An antibody against this site on a bacterial DUF4313 domain-containing protein faces a mixed chemical problem. Acidic side chains, arginines and aromatic rings lie close together on strands and loops, so a binder must cover nonpolar surface without burying charges that lack a partner.

Target sequence: MYYELQPLRIQAGWKVEYNNFSEYDIDEHGESDIHELNEDLLRLYNEKENLIIDLGWYPAYDANGNYILELFKNNEWGSPLERIISKSKTKIVNDIEKWVCYGFLEKYL

Starting antibody Fv: VH: QVQLVQSGAEVKKPGASVKVSCKAFGYTFTDSEMHWVRQAPGQGLEWVGWIVAKNGLTRYAQKFQGRVTMTRDTSISTAYMELSRLRSDDTAVYYCARDDQILRKSGLDYWGQGTMVTVSS VL: DIQMTQSPSSVSASVGDRVTIACQASQSAWFRENWYQQRPGKAPQLLIYKASTLQSGVPSRFSGSGSGTDFTLTINSLQPEDFATYYCQQLFQGIATFGGGTKLEIK

The prefixes H: and L: mark the binder's heavy and light chains, and unprefixed residues belong to the target. Numbering runs sequentially along each chain, without an antibody numbering scheme. All structures and binding outcomes here are computed predictions, not measurements. Each design is compared with the parent sequence, the best so far, which is initially the starting Fv.

Design 1 combines H:p.Val52Ile and L:p.Arg32Val. H:Val52 rests against Tyr61, while L:Arg32 forms a salt bridge with Asp40 and hydrogen bonds to Tyr58 and the Glu39 backbone. The pair is predicted to be severely damaging. No reliable binding mode emerges, plausibly because valine cannot replace arginine's polar interactions.

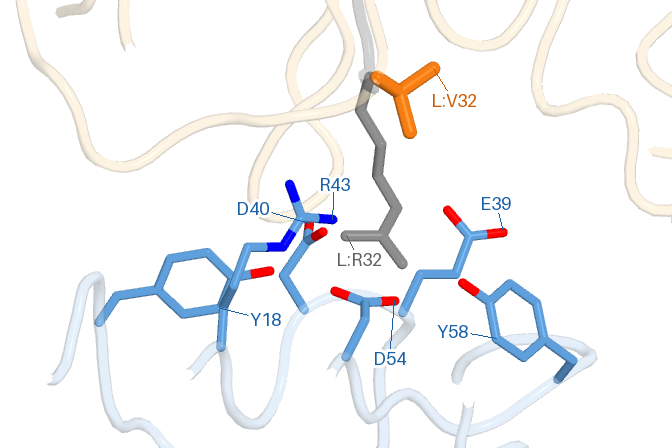
L:p.Arg32Val near Glu39, Asp40 and Tyr58, with the old side chain gray, the new one orange and target residues blue. The close-ups each come from a single predicted structure, whose polar contacts are dashed; only those that persist from model to model count as bonds in the text.

Design 2 carries L:p.Ser28Phe and L:p.Phe92Gln. In the parent sequence, L:Ser28 hydrogen bonds to Glu17 and L:Phe92 lies against Tyr18 and Asp40. This variant is expected to be a much weaker binder, and its placement is uncertain. Phenylalanine cannot supply serine's hydrogen bond, which may contribute.

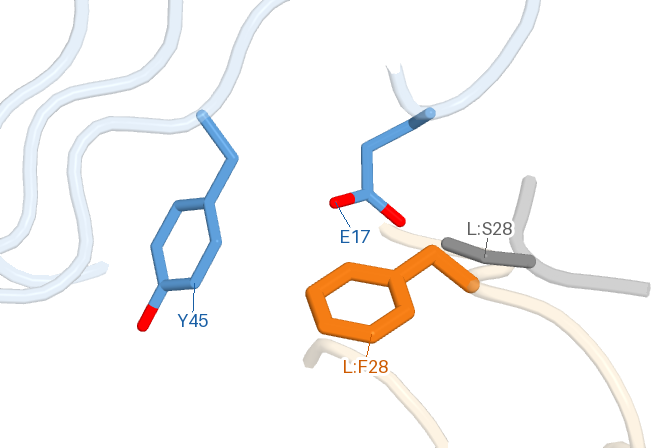
L:p.Ser28Phe beside Glu17 and Tyr45.

Design 3 introduces L:p.Phe31Met and L:p.Phe92Leu, replacing one ring that touches Trp77 and another that touches Tyr18 and Asp40. The combination is predicted to be advantageous and becomes the parent sequence. L:Leu92 keeps both neighbors, while L:Met31 reaches Arg43, Asp54 and Phe72 as well as Trp77. Flexible methionine may fit this strand surface better, although either change could be responsible.

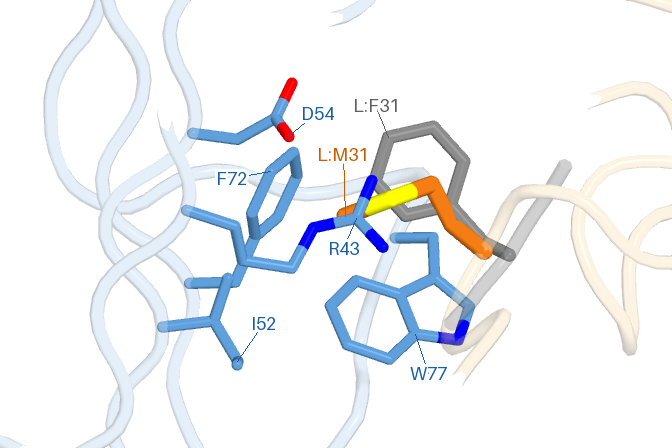
L:p.Phe31Met among Arg43, Asp54, Phe72 and Trp77.

Design 4 pairs L:p.Trp30Arg with L:p.Glu33Arg. L:Trp30 hydrogen bonds to Glu17 and nestles against Arg43, Tyr45, Ile52 and Trp77; L:Glu33 has no persistent target contact. The changes are predicted to be very harmful, leaving no dependable model of the complex. Losing the indole and adding positive charge near Arg43 are both possible causes.

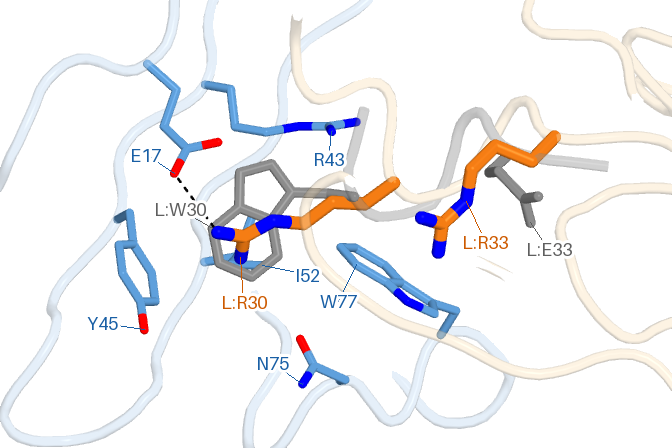
L:p.Trp30Arg and L:p.Glu33Arg with Glu17, Arg43 and Trp77.

Design 5 contains L:p.Ala51Ile and L:p.Gln93Leu. L:Ala51 grazes Trp77, and L:Gln93 contacts Asp40, including a hydrogen bond from its own backbone. A weaker binder is expected. L:Ile51 now presses on Trp77, and L:Leu93 meets Tyr18 while keeping the backbone bond, but L:Met31 loses Arg43. The added bulk may disturb neighboring packing.

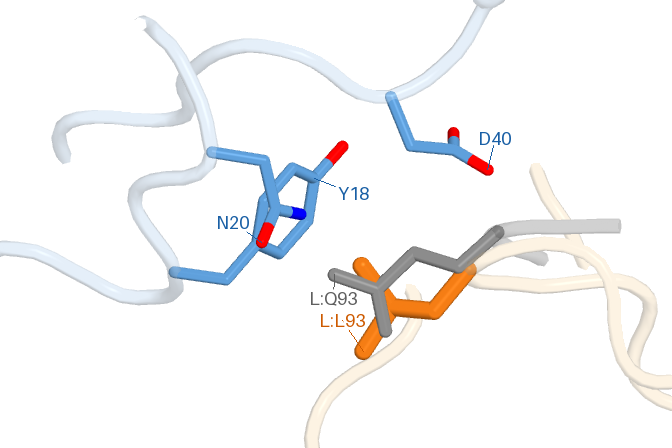
L:p.Gln93Leu near Tyr18, Asn20 and Asp40.

Design 6 applies H:p.Arg104Glu and L:p.Trp30Tyr. H:Arg104 lies on Tyr58 and Ile68, near the similarly charged Arg83, while L:Trp30 spans the patch between Glu17 and Trp77. Together the changes are predicted to be damaging. H:Glu104 gains a salt bridge to Arg83, but L:Tyr30 lacks the indole's contacts with Glu17, Tyr45 and Ile52, a loss that may outweigh the improved charge pairing.

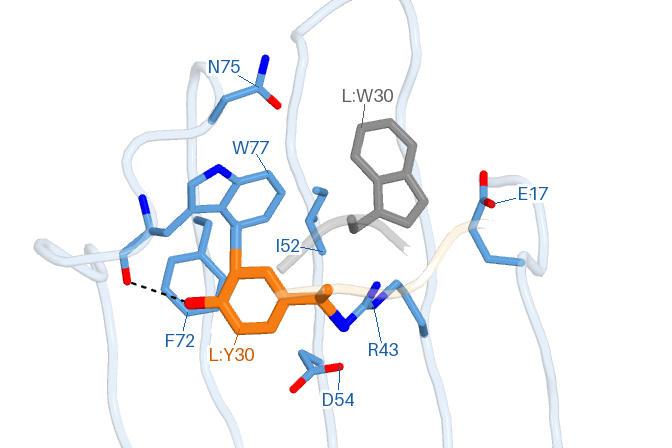
L:p.Trp30Tyr with Glu17, Arg43, Ile52 and Trp77.

Design 7 joins H:p.Leu57Val to L:p.Trp30Arg, altering a leucine on Tyr61 and the indole beside Arg43 and Trp77. It is expected to be a far weaker binder. Its contacts cannot be assigned with confidence, but the change shared with design 4 suggests that arginine is a poor substitute for L:Trp30.

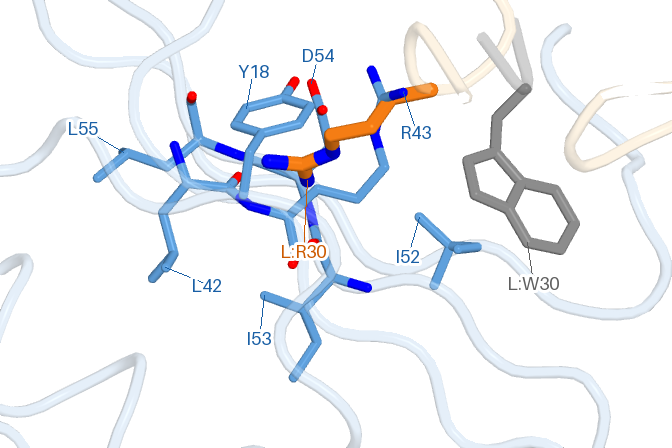
L:p.Trp30Arg, overlaid on the pose of the parent sequence, near Tyr18, Arg43, Ile52 and Asp54.

Design 8 makes the changes H:p.Val52Leu and L:p.Leu91Ile, where the original residues contact Tyr61 and brush Asp40, respectively. These are predicted to be highly damaging. Both new residues keep those contacts, so local interactions do not explain the result. Elsewhere, L:Trp30 loses its hydrogen bond to Glu17, perhaps reflecting a wider shift.

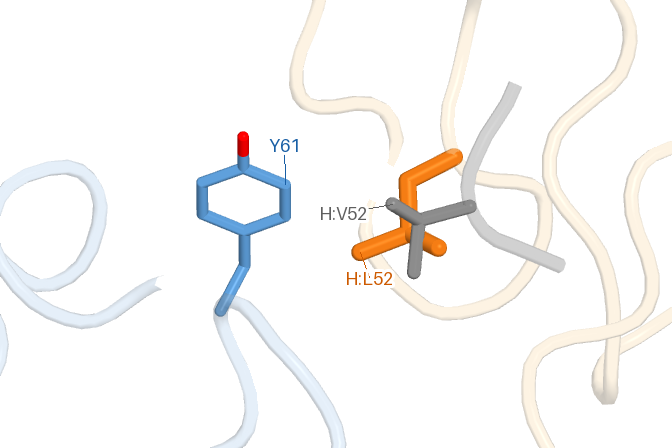
H:p.Val52Leu beside Tyr61.

Design 9 combines H:p.Leu57Phe, at a contact with Tyr61, and L:p.Ser28Thr, at a hydrogen bond to Glu17. The result is expected to be a much weaker binder, with no well-defined bound arrangement. Either position may have little room for a larger side chain.

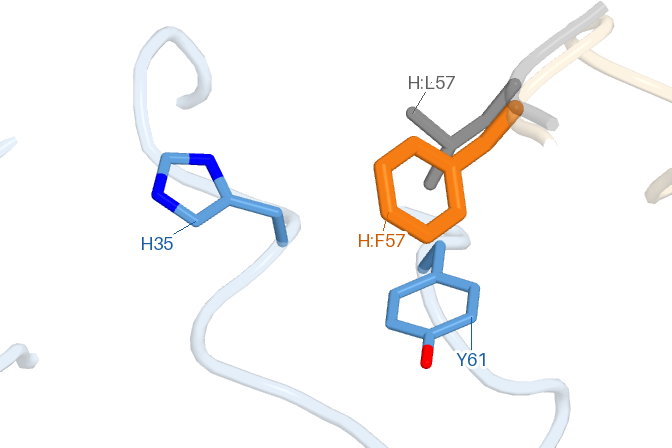
H:p.Leu57Phe near His35 and Tyr61.

Design 10 alters CDR-H3 through H:p.Asp99Tyr and H:p.Gln101Leu. H:Asp99 sits near another acid, Glu39, while H:Gln101 touches Pro59 and hydrogen bonds to the Ala60 backbone. The pair is predicted to be strongly advantageous, and both changes enter the parent sequence. H:Tyr99 packs against Glu39 and hydrogen bonds to it, H:Leu101 makes only glancing contacts, and H:Ile102 takes over at Pro59. Replacing charge repulsion with a hydrogen bond is a likely benefit, though it is not tested alone.

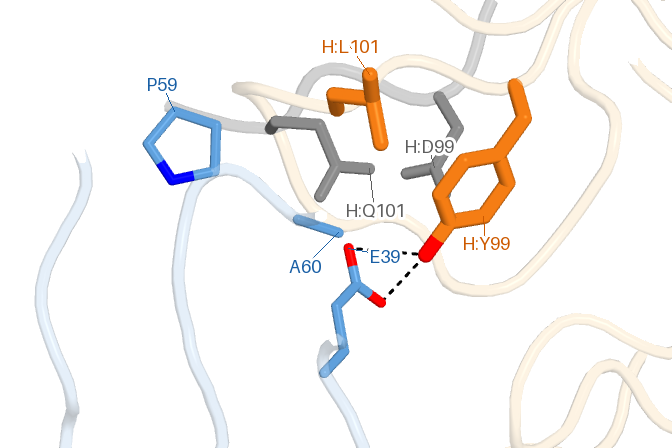
H:p.Asp99Tyr and H:p.Gln101Leu with Glu39, Pro59 and Ala60.

Design 11 carries H:p.Tyr99His and L:p.Leu91Ile, replacing the tyrosine bonded to Glu39 and a leucine that skims Asp40. This combination is predicted to be harmful. L:Ile91 remains peripheral, and H:His99 holds no lasting target contact, suggesting that histidine is too short to reach Glu39.

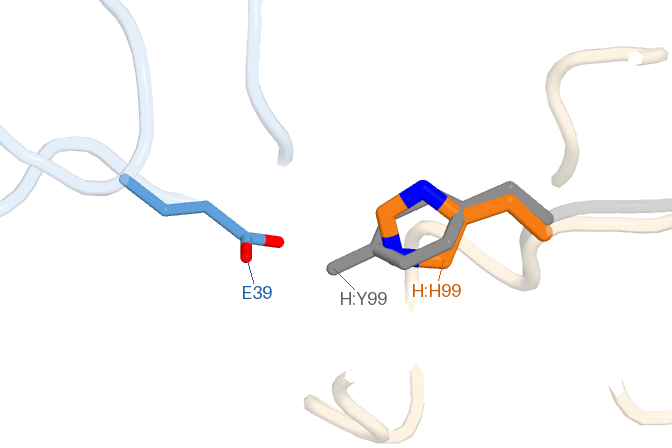
H:p.Tyr99His and the target's Glu39.

Design 12 introduces L:p.Met31Phe and L:p.Gln93Asn. In the current parent sequence, L:Met31 touches Trp77, and L:Gln93 hydrogen bonds to Asn20 and, through its backbone, Asp40. The changes are predicted to be tolerated, with no clear gain, and are not retained. Those contacts persist, and L:Asn93 adds a bond to Asn38, so the replacements appear to do much the same work.

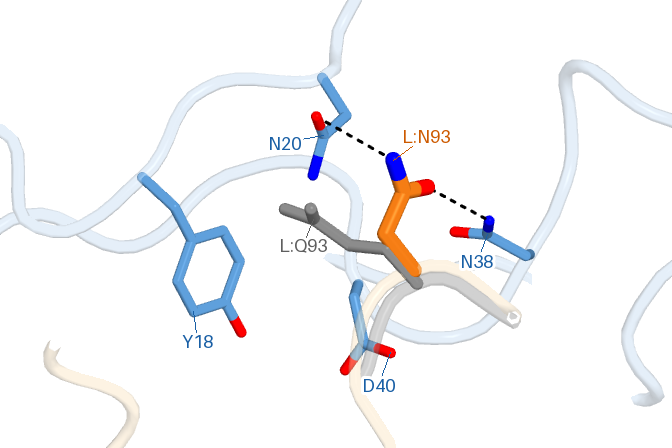
L:p.Gln93Asn among Tyr18, Asn20, Asn38 and Asp40.

Design 13 pairs H:p.Trp50Tyr with L:p.Ser28Asn. H:Trp50 leans on Tyr61, and L:Ser28 bonds to Glu17. A far weaker binder is expected. Both replacements keep their partners, and H:Tyr50 even adds a hydrogen bond to Tyr61, so the contacts leave the decline unexplained.

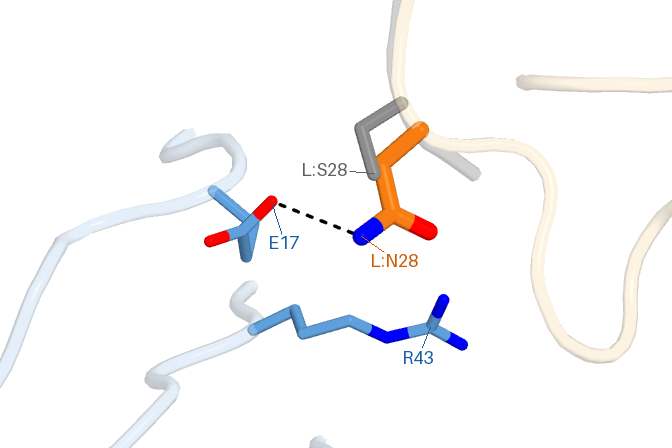
L:p.Ser28Asn beside Glu17 and Arg43.

Design 14 contains L:p.Trp30Arg and L:p.Met31Ile. Both original residues touch Trp77, with L:Trp30 also covering Arg43, Ile52 and Asn75. The pair is predicted to be severely harmful. L:Ile31 stays on Trp77, and L:Arg30 forms a salt bridge with Glu17 but lies close to Arg43. That repulsion and the missing aromatic surface may cost more than the bridge returns.

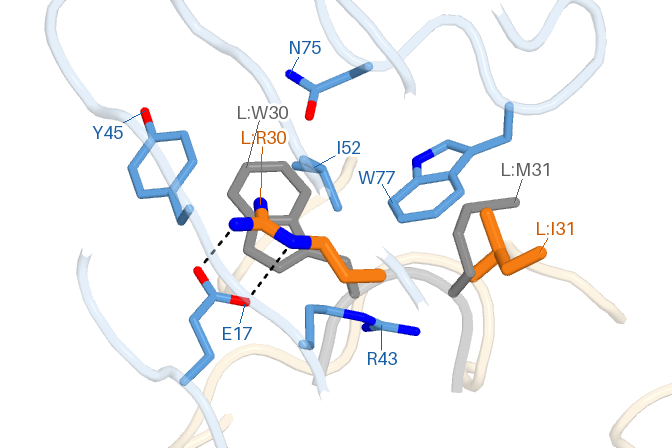
L:p.Trp30Arg and L:p.Met31Ile with Glu17, Arg43, Ile52 and Trp77.

Design 15 applies L:p.Arg32Gly and L:p.Leu92Gln. L:Arg32 engages Glu39, Asp40 and Tyr58, while L:Leu92 rests on Tyr18 and Asp40. These changes are predicted to be very damaging. L:Gly32 has no stable target contact, L:Gln92 loses Tyr18, and L:Ser28 releases Glu17. Removing the arginine may loosen CDR-L1 as a whole.

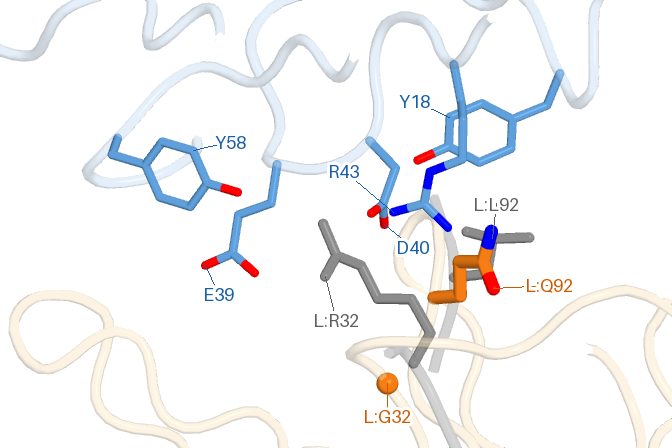
L:p.Arg32Gly and L:p.Leu92Gln near Tyr18, Glu39, Asp40 and Tyr58.

Design 16 combines H:p.Leu57Phe and H:p.Leu101Ile. H:Leu57 sits against His35 and Tyr61, whereas H:Leu101 lightly brushes Glu39, Pro59 and Ala60. The variant is expected to be a much weaker binder and cannot be placed reliably. Its resemblance to design 9 suggests that H:Phe57 fits poorly.

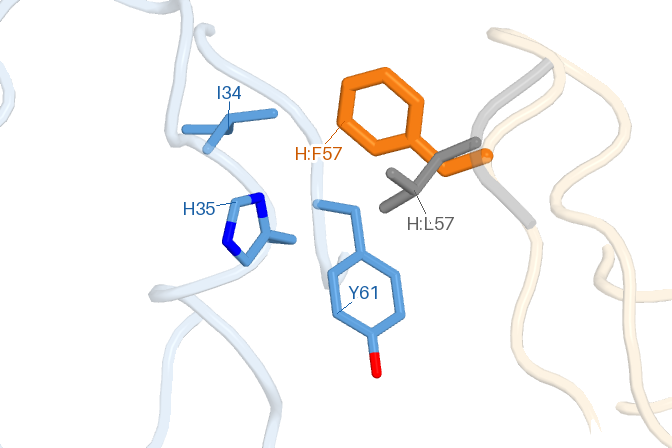
H:p.Leu57Phe with Ile34, His35 and Tyr61.

Design 17 makes L:p.Ala29Val, at a marginal contact with Arg43, and L:p.Arg32Asn, at the salt bridge to Asp40. Together they are predicted to be highly harmful. L:Val29 finds no consistent partner, and L:Asn32 scarcely reaches Asp40 or Arg43. H:Lys105 now pairs with Asp40, but apparently cannot compensate for the missing arginine.

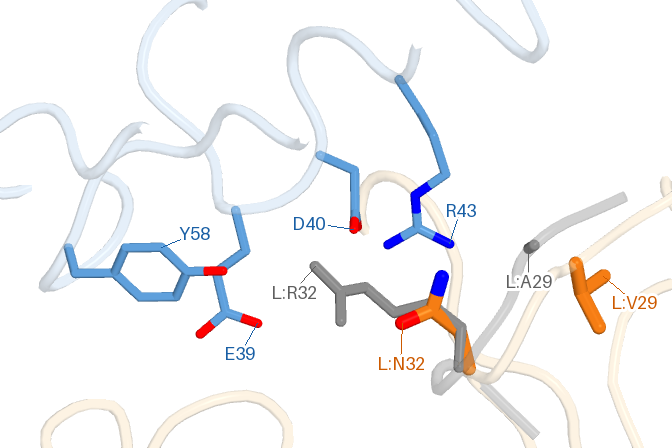
L:p.Ala29Val and L:p.Arg32Asn near Glu39, Asp40, Arg43 and Tyr58.

Design 18 carries H:p.Arg104Gln and L:p.Ala29Val. H:Arg104 lies on Tyr58, and L:Ala29 grazes Arg43. The changes are predicted to be helpful, and both are kept. H:Gln104 retains Tyr58 and hydrogen bonds to Arg83, the L:Val29 backbone bonds to Arg43, and H:Lys105 joins L:Arg32 in pairing with Asp40. A neutral amide plausibly suits Arg83 better than another positive charge, although the two changes are not separated.

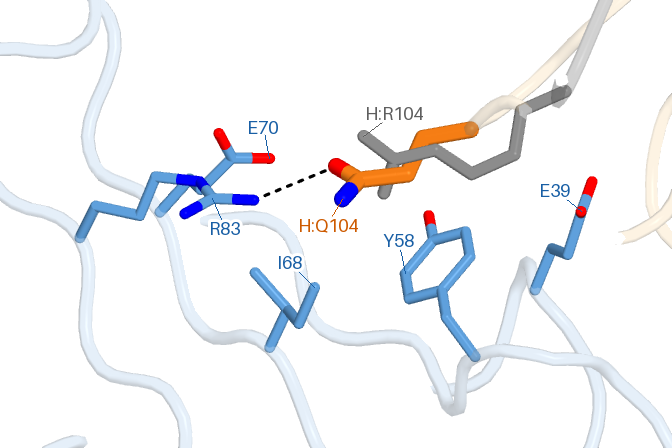
H:p.Arg104Gln among Tyr58, Ile68, Glu70 and Arg83.

Design 18 is the best overall, accumulating H:p.Asp99Tyr, H:p.Gln101Leu, H:p.Arg104Gln, L:p.Ala29Val, L:p.Phe31Met and L:p.Phe92Leu. Its interface is modelled with confidence, and it is expected to be a far stronger binder than the starting Fv.

Final Fv: VH: QVQLVQSGAEVKKPGASVKVSCKAFGYTFTDSEMHWVRQAPGQGLEWVGWIVAKNGLTRYAQKFQGRVTMTRDTSISTAYMELSRLRSDDTAVYYCARYDLILQKSGLDYWGQGTMVTVSS VL: DIQMTQSPSSVSASVGDRVTIACQASQSVWMRENWYQQRPGKAPQLLIYKASTLQSGVPSRFSGSGSGTDFTLTINSLQPEDFATYYCQQLLQGIATFGGGTKLEIK

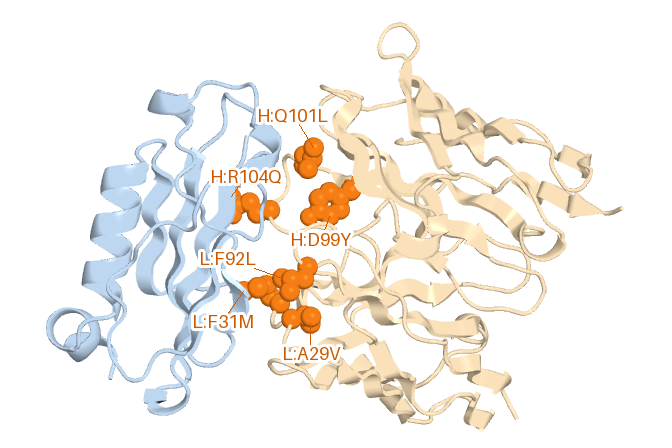
The final complex, with the target pale blue, the binder pale orange and side chains that differ from the start as orange spheres.

Because every design makes two changes, the preferences of single positions remain inferences. In the light chain, the predictions favor a large aromatic, L:Trp30, over Arg43, Ile52 and Trp77, and a long cation, L:Arg32, at the acidic Glu39 and Asp40. Around these they favor a small hydroxyl, L:Ser28, toward Glu17 and a hydrophobic L:Leu92 against Tyr18. They accept methionine or phenylalanine at L:31 and either amide at L:93.

In the heavy chain, the predictions favor neutral hydrogen-bonding residues opposite target charges, with H:Tyr99 reaching Glu39 and H:Gln104 reaching Arg83, while H:Trp50, H:Val52 and H:Leu57 surround Tyr61. They argue against shortening L:Arg32, replacing L:Trp30 with arginine, or assuming that conservative changes around Tyr61 are harmless. A new salt bridge or hydrogen bond does not ensure stronger predicted binding, especially when existing packing is lost.